# Reading the interface between a minibinder and a KTSC domain

## The starting design

Our starting design is a 65-residue minibinder that meets its target, a KTSC domain-containing protein, through two helices and the loops leading into them. All structures and binding outcomes here are computed, and none has been measured.

The target: MSADFNRTLCARTIGTKTDMQPYRNLSGKSGVAAFEIGDDFVKVLFRDNPRVYVYSTPPIAIAKIEQMKGLALVGRGLATFISRNSDVRAGFS

The starting binder: QDPEDVNPDDFDVDILEAFLGDIESEDDARYLFEVIKVILKKTGGKDKKLRKILKKVVKEFGLSQ

Co-folded model of the target and the binder:
Amino acid sequence: MSADFNRTLCARTIGTKTDMQPYRNLSGKSGVAAFEIGDDFVKVLFRDNPRVYVYSTPPIAIAKIEQMKGLALVGRGLATFISRNSDVRAGFS
Amino acid sequence: QDPEDVNPDDFDVDILEAFLGDIESEDDARYLFEVIKVILKKTGGKDKKLRKILKKVVKEFGLSQ
């Protein structure tokens, strides 16, 4: 959980078990609902699907995981990145 | 990634639907269109949800086959 929690507004206040926070969805059309960032992973929850997709390093390259963290926090382009990067797609659990 | 090299097992329909909602360029729309065509070709063309997504991208972005 990031120390910057108060600036992004107390997302931790609701159930600490998953620590998932809502995806900002700046386009308004993305099917990504929520995400969770850890030291070596990004978890992604898609709309209307209860499965949590875990993308982690290893096996995914560290640089790709860091880029996913940035896209998740911005709230734009995460699904596109996953879809266009085979090494990311192949590495989920 | 080149659409012809797509492994159907790497895609969940919900991920592809999320991608459809992400699209802001014709290039991304064409990529999704080609990826779905390849998946349908490799899996025998029977997935109705994939066909529905294909129809949406064609209609929304004015693509021709």
């Amino acid at each position: 959980m990031s120390a910057d929690f108060n600036r992004t507004l107390c997302a931790r206040t609701i159930g600490t078990k998953t620590d998932m926070q809502p995806y900002r969805n700046l386009s308004g059309k993305s099917g990504v609902a929520a995400f969770e960032i850890g030291d070596d992973f990004v978890k992604v929850l898609f709309r209307d699907n209860p499965r949590v997709y875990v993308y982690s390093t290893p096996p995914i390259a560290i640089a790709k995981i860091e880029q996913m963290k940035g896209l998740a926090l911005v709230g734009r382009g995460l699904a596109t990145f996953i879809s266009r990067n085979s090494d990311v797609r192949a590495g989920f659990s | 990634q080149d659409p012809e090299d797509v492994n159907p097992d790497d895609f969940d329909v919900d991920i592809l639907e999320a991608f459809l909602g992400d699209i802001e360029s014709e290039d991304d729309a064409r990529y999704l269109f080609e990826v779905i065509k390849v998946i349908l070709k490799k899996t025998g063309g029977k997935d109705k949800k994939l066909r529905k997504i294909l129809k949406k991208v064609v209609k929304e972005f004015g693509l021709s086959q």

In the binder's opening loop, Phe11 rests against the target's Ser83 and Arg89, and Asp12 hydrogen-bonds to the target's Tyr53. Helix 1 brings Ile15 and Ala18 to the target's Phe46, lays Phe19 along a target helix, and ends with Asp22 among hydrogen-bond donors. Further on, the binder's Glu24 pairs with the target's Arg76, while Asp27, Asp28 and Tyr31 of helix 2 gather around the target's Arg84.

Each mutant is compared with the parent, meaning the best design up to that point.

## The two helices

We begin with Y31S, and predicted affinity is lower. In the parent, this helix 2 tyrosine leans on the target's Arg84; with serine, the binder cannot be placed reliably. An aromatic ring offers arginine a broad face, which a small serine presumably cannot replace.

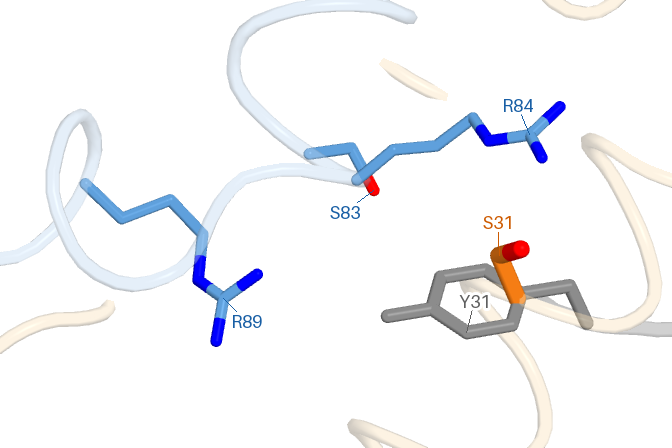
Y31S near the target's Ser83, Arg84 and Arg89, with the old side chain gray, the new one orange and target residues blue. Throughout, dashed lines are the polar contacts of just the one model drawn; a bond that most other predictions lack is treated as absent in the text.

With G21N + D27Y, computed binding goes down and the binding mode becomes uncertain. The parent's Gly21, in helix 1, only grazes the target's Ser27, Lys29 and Ser30, while its Asp27 forms a salt bridge with the target's Arg84. Asparagine may crowd that loop, and tyrosine removes a negative charge, but we cannot tell which matters.

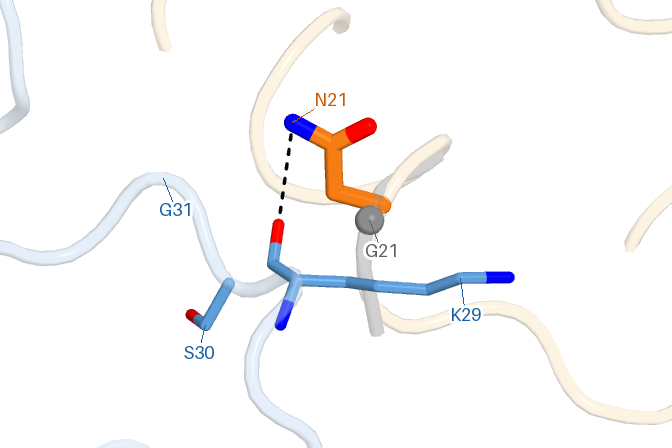
G21N beside the target's Lys29, Ser30 and Gly31.

Next comes I15L + D22E, both in helix 1, and the modelled interface improves greatly. Ile15 touches the target's Phe46 and Tyr53; leucine keeps Phe46 and trades Tyr53 for Ala79, Ile82 and Arg89. Branching farther from the backbone may let it settle deeper into this largely hydrophobic patch.

Asp22 already hydrogen-bonds to the target's Ser30 and Thr80 and the backbone of Ala79 and Thr80. Glutamate, one carbon longer, also reaches Tyr23 and the backbone of Gly77 and Leu78. This is the start of a target helix, where exposed backbone NH groups typically welcome a carboxylate. Either change could account for the gain, and both go into the new parent.

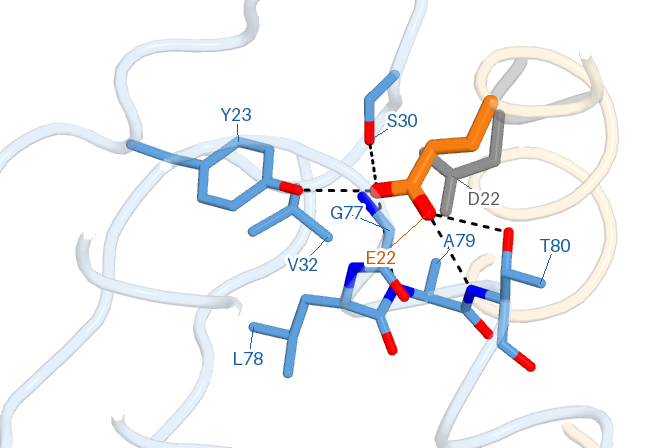
D22E among the target's Tyr23, Ser30, Val32, Gly77, Leu78, Ala79 and Thr80.

## The N-terminus and the end of helix 1

Q1S leaves predicted affinity about where it is. In this parent the binder's first residue merely brushes the target's Arg84 and Ser86, and serine does the same. Little seems to depend on it, and Gln1 stays.

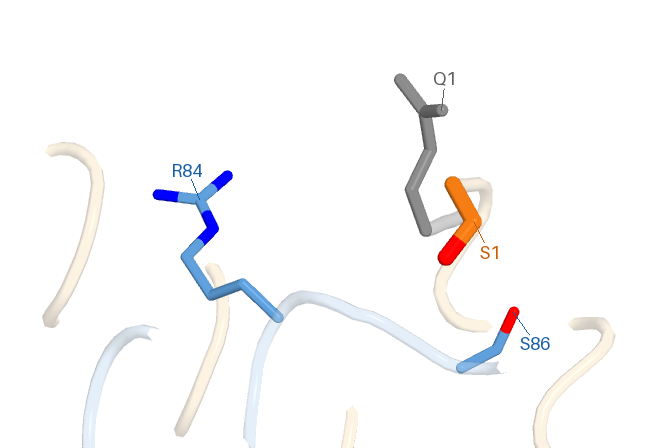
Q1S near the target's Arg84 and Ser86.

Now take E22T, which is predicted to impair binding severely. The parent's glutamate sits in the hydrogen-bond network we just met, whereas the mutant has no dependable bound arrangement. Threonine is short and neutral, so it probably cannot serve those donors as an acid does.

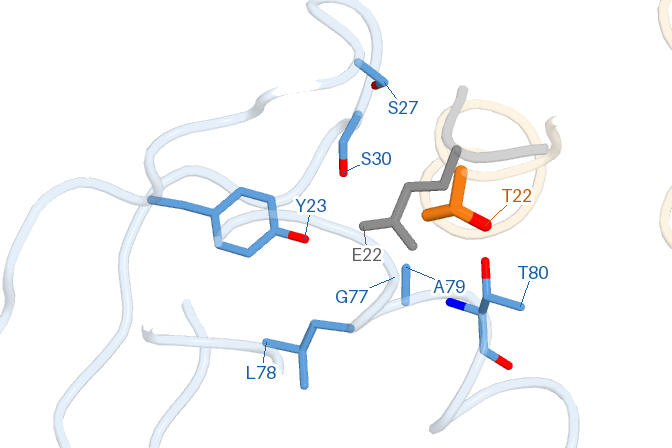
E22T laid onto the parent's pose, with the target's Tyr23, Ser27, Ser30 and Gly77 through Thr80.

For E22R, computed binding falls sharply, again without a trustworthy placement. Arginine has length, but it brings a positive charge and donors of its own to a site already lined with donors. Together, these two mutants suggest that the carboxylate is what the site needs.

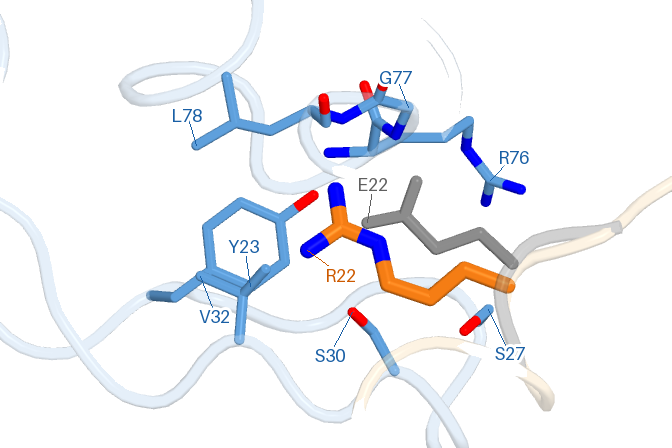
E22R laid onto the parent's pose, with the target's Tyr23, Ser27, Ser30, Val32, Arg76, Gly77 and Leu78.

## The loop before helix 1

With D12P, predicted affinity is much higher. Asp12 both touches and hydrogen-bonds to the target's Tyr53. Proline keeps only the packing, but the binder's Asp14 now hydrogen-bonds to that tyrosine, and its Asp10 meets the target's Ala90. A backbone hydrogen bond between the binder's Gly21 and the target's Ser27 disappears. Plausibly, proline stiffens the approach to helix 1 while presenting a nonpolar ring to the aromatic one. This mutant becomes the parent.

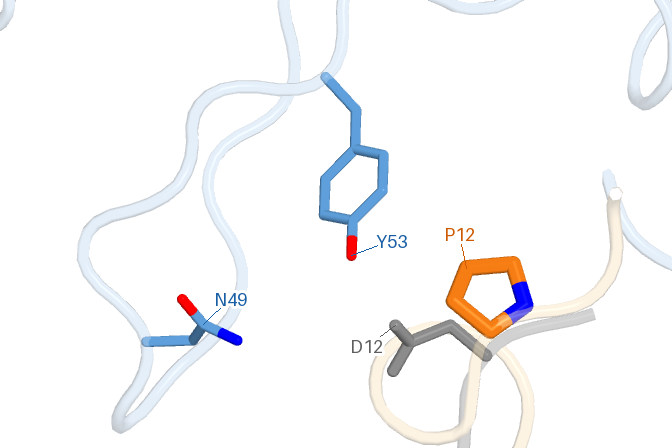
D12P next to the target's Asn49 and Tyr53.

Q1S + D10E makes no appreciable difference to computed binding. The binder's first residue drifts out of contact. Glu10 keeps the aspartate's contact with the target's Ala90 and adds a salt bridge to Arg89, which also gains a hydrogen bond from the binder's Tyr31 but loses touch with its Leu15. These shifts may cancel, and neither change is kept.

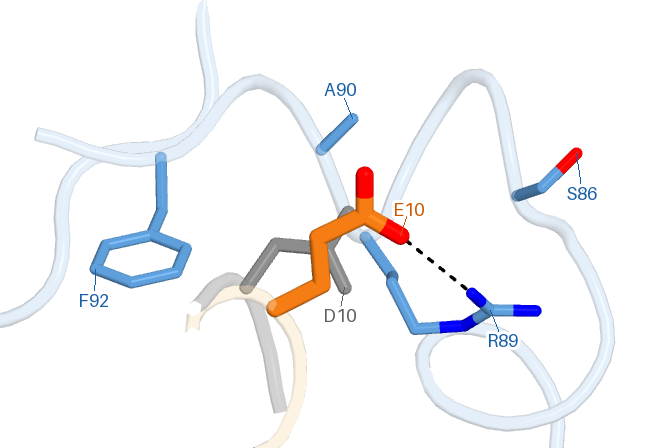
D10E with the target's Ser86, Arg89, Ala90 and Phe92.

Under F11Y, the modelled interface deteriorates badly. Tyrosine keeps phenylalanine's packing against the target's Ser83 and Arg89, and adds hydrogen bonds to Arg89 and the Ser83 backbone. However, the binder's Asp14 loses its bond to the target's Tyr53, and Leu15 loses Arg89. Accommodating the hydroxyl may displace these neighbours, so new hydrogen bonds need not be a net gain.

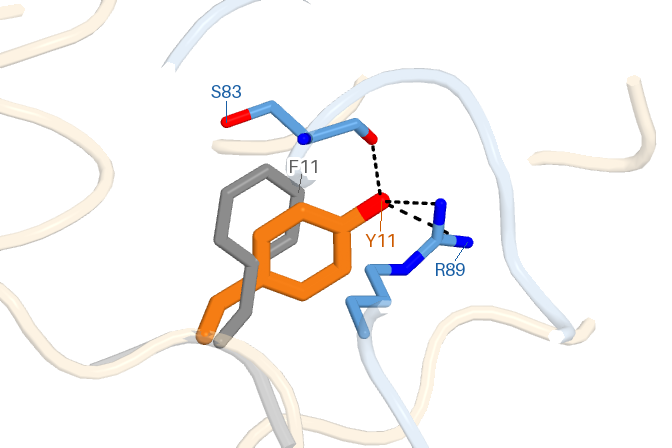
F11Y against the target's Ser83 and Arg89.

## Across the helices and the opening loop

Back in helix 1, L15Y is predicted to impair binding greatly. Leucine nestles among the target's Phe46, Ala79, Ile82 and Arg89, while the tyrosine mutant yields no convincing complex. A rigid ring with a polar tip is probably too much for that space.

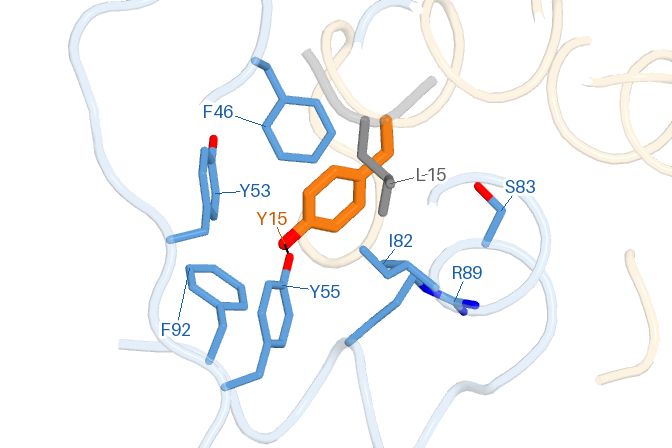
L15Y with the target's Phe46, Tyr53, Tyr55, Ile82, Ser83, Arg89 and Phe92.

In helix 2, Y31T sends computed binding far down. The parent's Tyr31 lies against the target's Arg84 and now also hydrogen-bonds to the Ser83 backbone. Threonine makes no lasting contact. Like serine, it has a hydroxyl but apparently lacks the reach to use it.

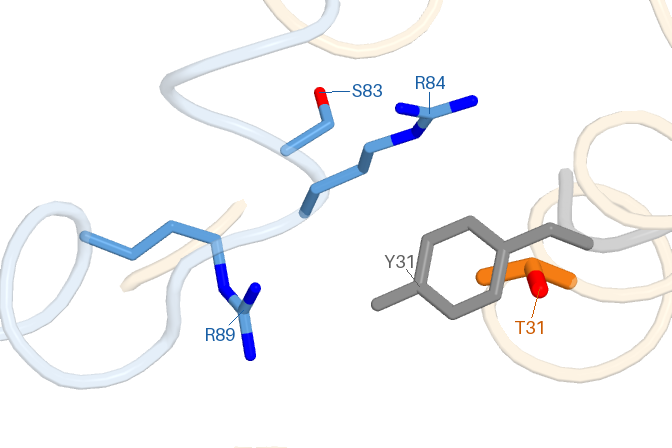
Y31T near the target's Ser83, Arg84 and Arg89.

Predicted affinity is essentially unchanged by F33L. Neither side chain at this helix 2 position engages the target consistently, which fits the indifference. The parent keeps Phe33.

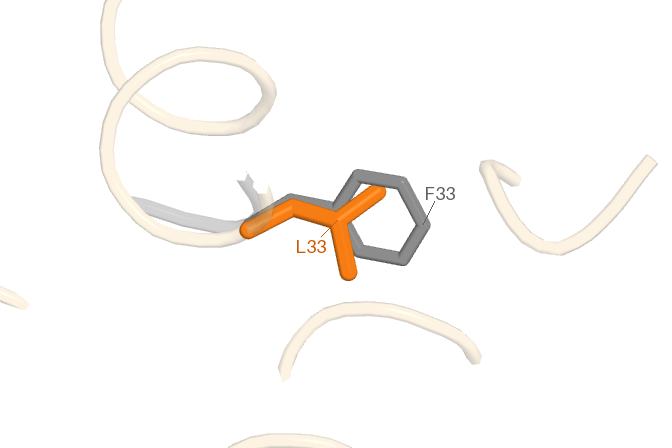
F33L, with no target residue close enough to be drawn.

When we combine D2N + D10E in the opening loop, predicted affinity is much lower. Position 2 has no stable contact before or after. Glu10 this time loses the target's Ala90 and forms no salt bridge; the binder's Leu15 loses Arg89, and its Phe19 gains Ala79. Since D10E is tolerated alongside Q1S, suspicion falls on D2N or the combination, but the contacts do not explain so large a drop.

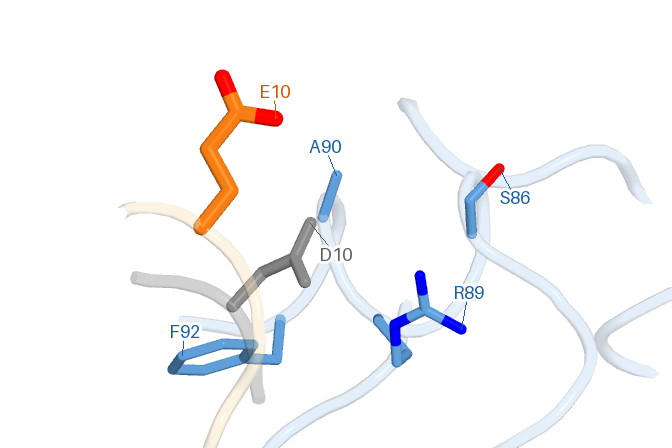
D10E, from the D2N + D10E mutant, with the target's Ser86, Arg89, Ala90 and Phe92.

With P12V, the modelled interface deteriorates. Where proline sits against the target's Tyr53, valine hardly reaches it. The binder's Asp14 also loses its bond to Tyr53, and Phe11 slips off the target's Ser83. Being nonpolar seems insufficient here; proline's shape and backbone restraint probably matter.

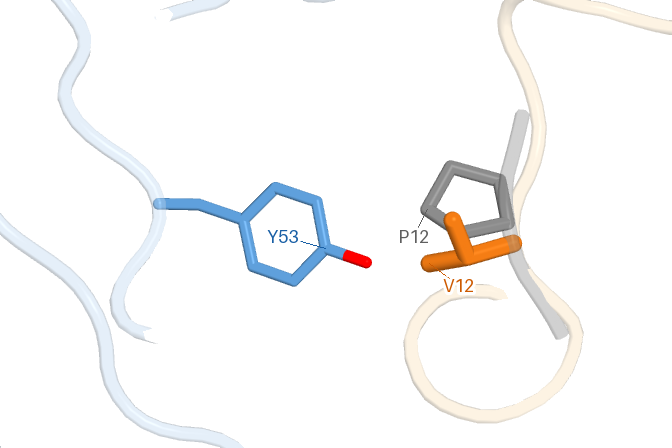
P12V beside the target's Tyr53.

L15R lowers computed binding steeply. Leucine's contacts with the hydrophobic patch give way to a complex that cannot be modelled with confidence. Arginine would put a long, charged side chain between the target's Phe46 and Ile82 and near its Arg89, likely a mismatch in both size and charge.

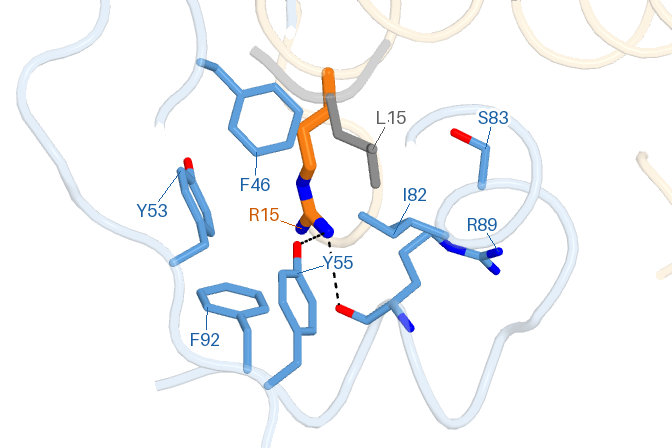
L15R with the target's Phe46, Tyr53, Tyr55, Ile82, Ser83, Arg89 and Phe92.

Y31K is predicted to impair binding by a wide margin. Lysine still reaches the target's Arg84, but loses tyrosine's hydrogen bond to the Ser83 backbone and sets one positive charge beside another. Taken with serine and threonine, it suggests that neither a hydroxyl nor length alone can stand in for tyrosine.

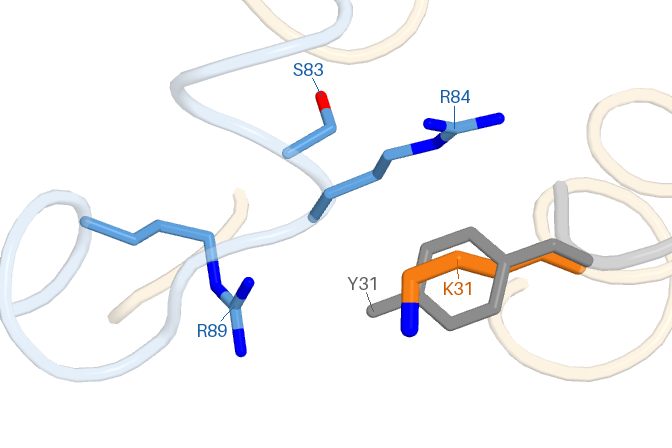
Y31K near the target's Ser83, Arg84 and Arg89.

## The whole interface

The best design carries D12P + I15L + D22E. Its predicted affinity is far higher than the starting design's, and its interface is modelled with confidence.

Its sequence: QDPEDVNPDDFPVDLLEAFLGEIESEDDARYLFEVIKVILKKTGGKDKKLRKILKKVVKEFGLSQ

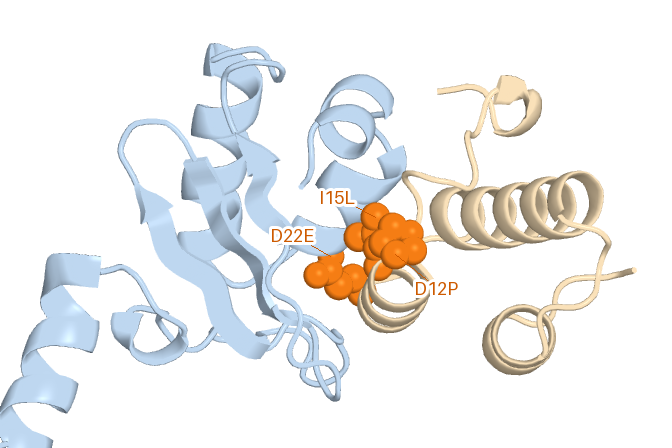
The final complex, with the target pale blue, the binder pale orange and the side chains that differ from the start as orange spheres.

So what does this target want? The predictions favor a medium-sized aliphatic side chain at binder position 15, against the target's Phe46, Ala79 and Ile82, and an acid at 22, bonded to the target's Ser30, Thr80 and nearby backbone. Leucine and glutamate are the best pair tried, though their separate contributions remain unknown. The predictions also favor proline at 12 against the target's Tyr53, phenylalanine at 11 against its Ser83 and Arg89, and tyrosine at 31 against its Arg84.

Around these, the binder's Asp14, Ala18 and Phe19 fill out the interface, and its Glu24, Asp27 and Asp28 pair with target arginines, although none is tested alone. The changes at 1 and 33 make little computed difference. The predictions argue against tyrosine or arginine at 15, threonine or arginine at 22, small or positive side chains at 31, valine in place of Pro12, and an added hydroxyl at 11.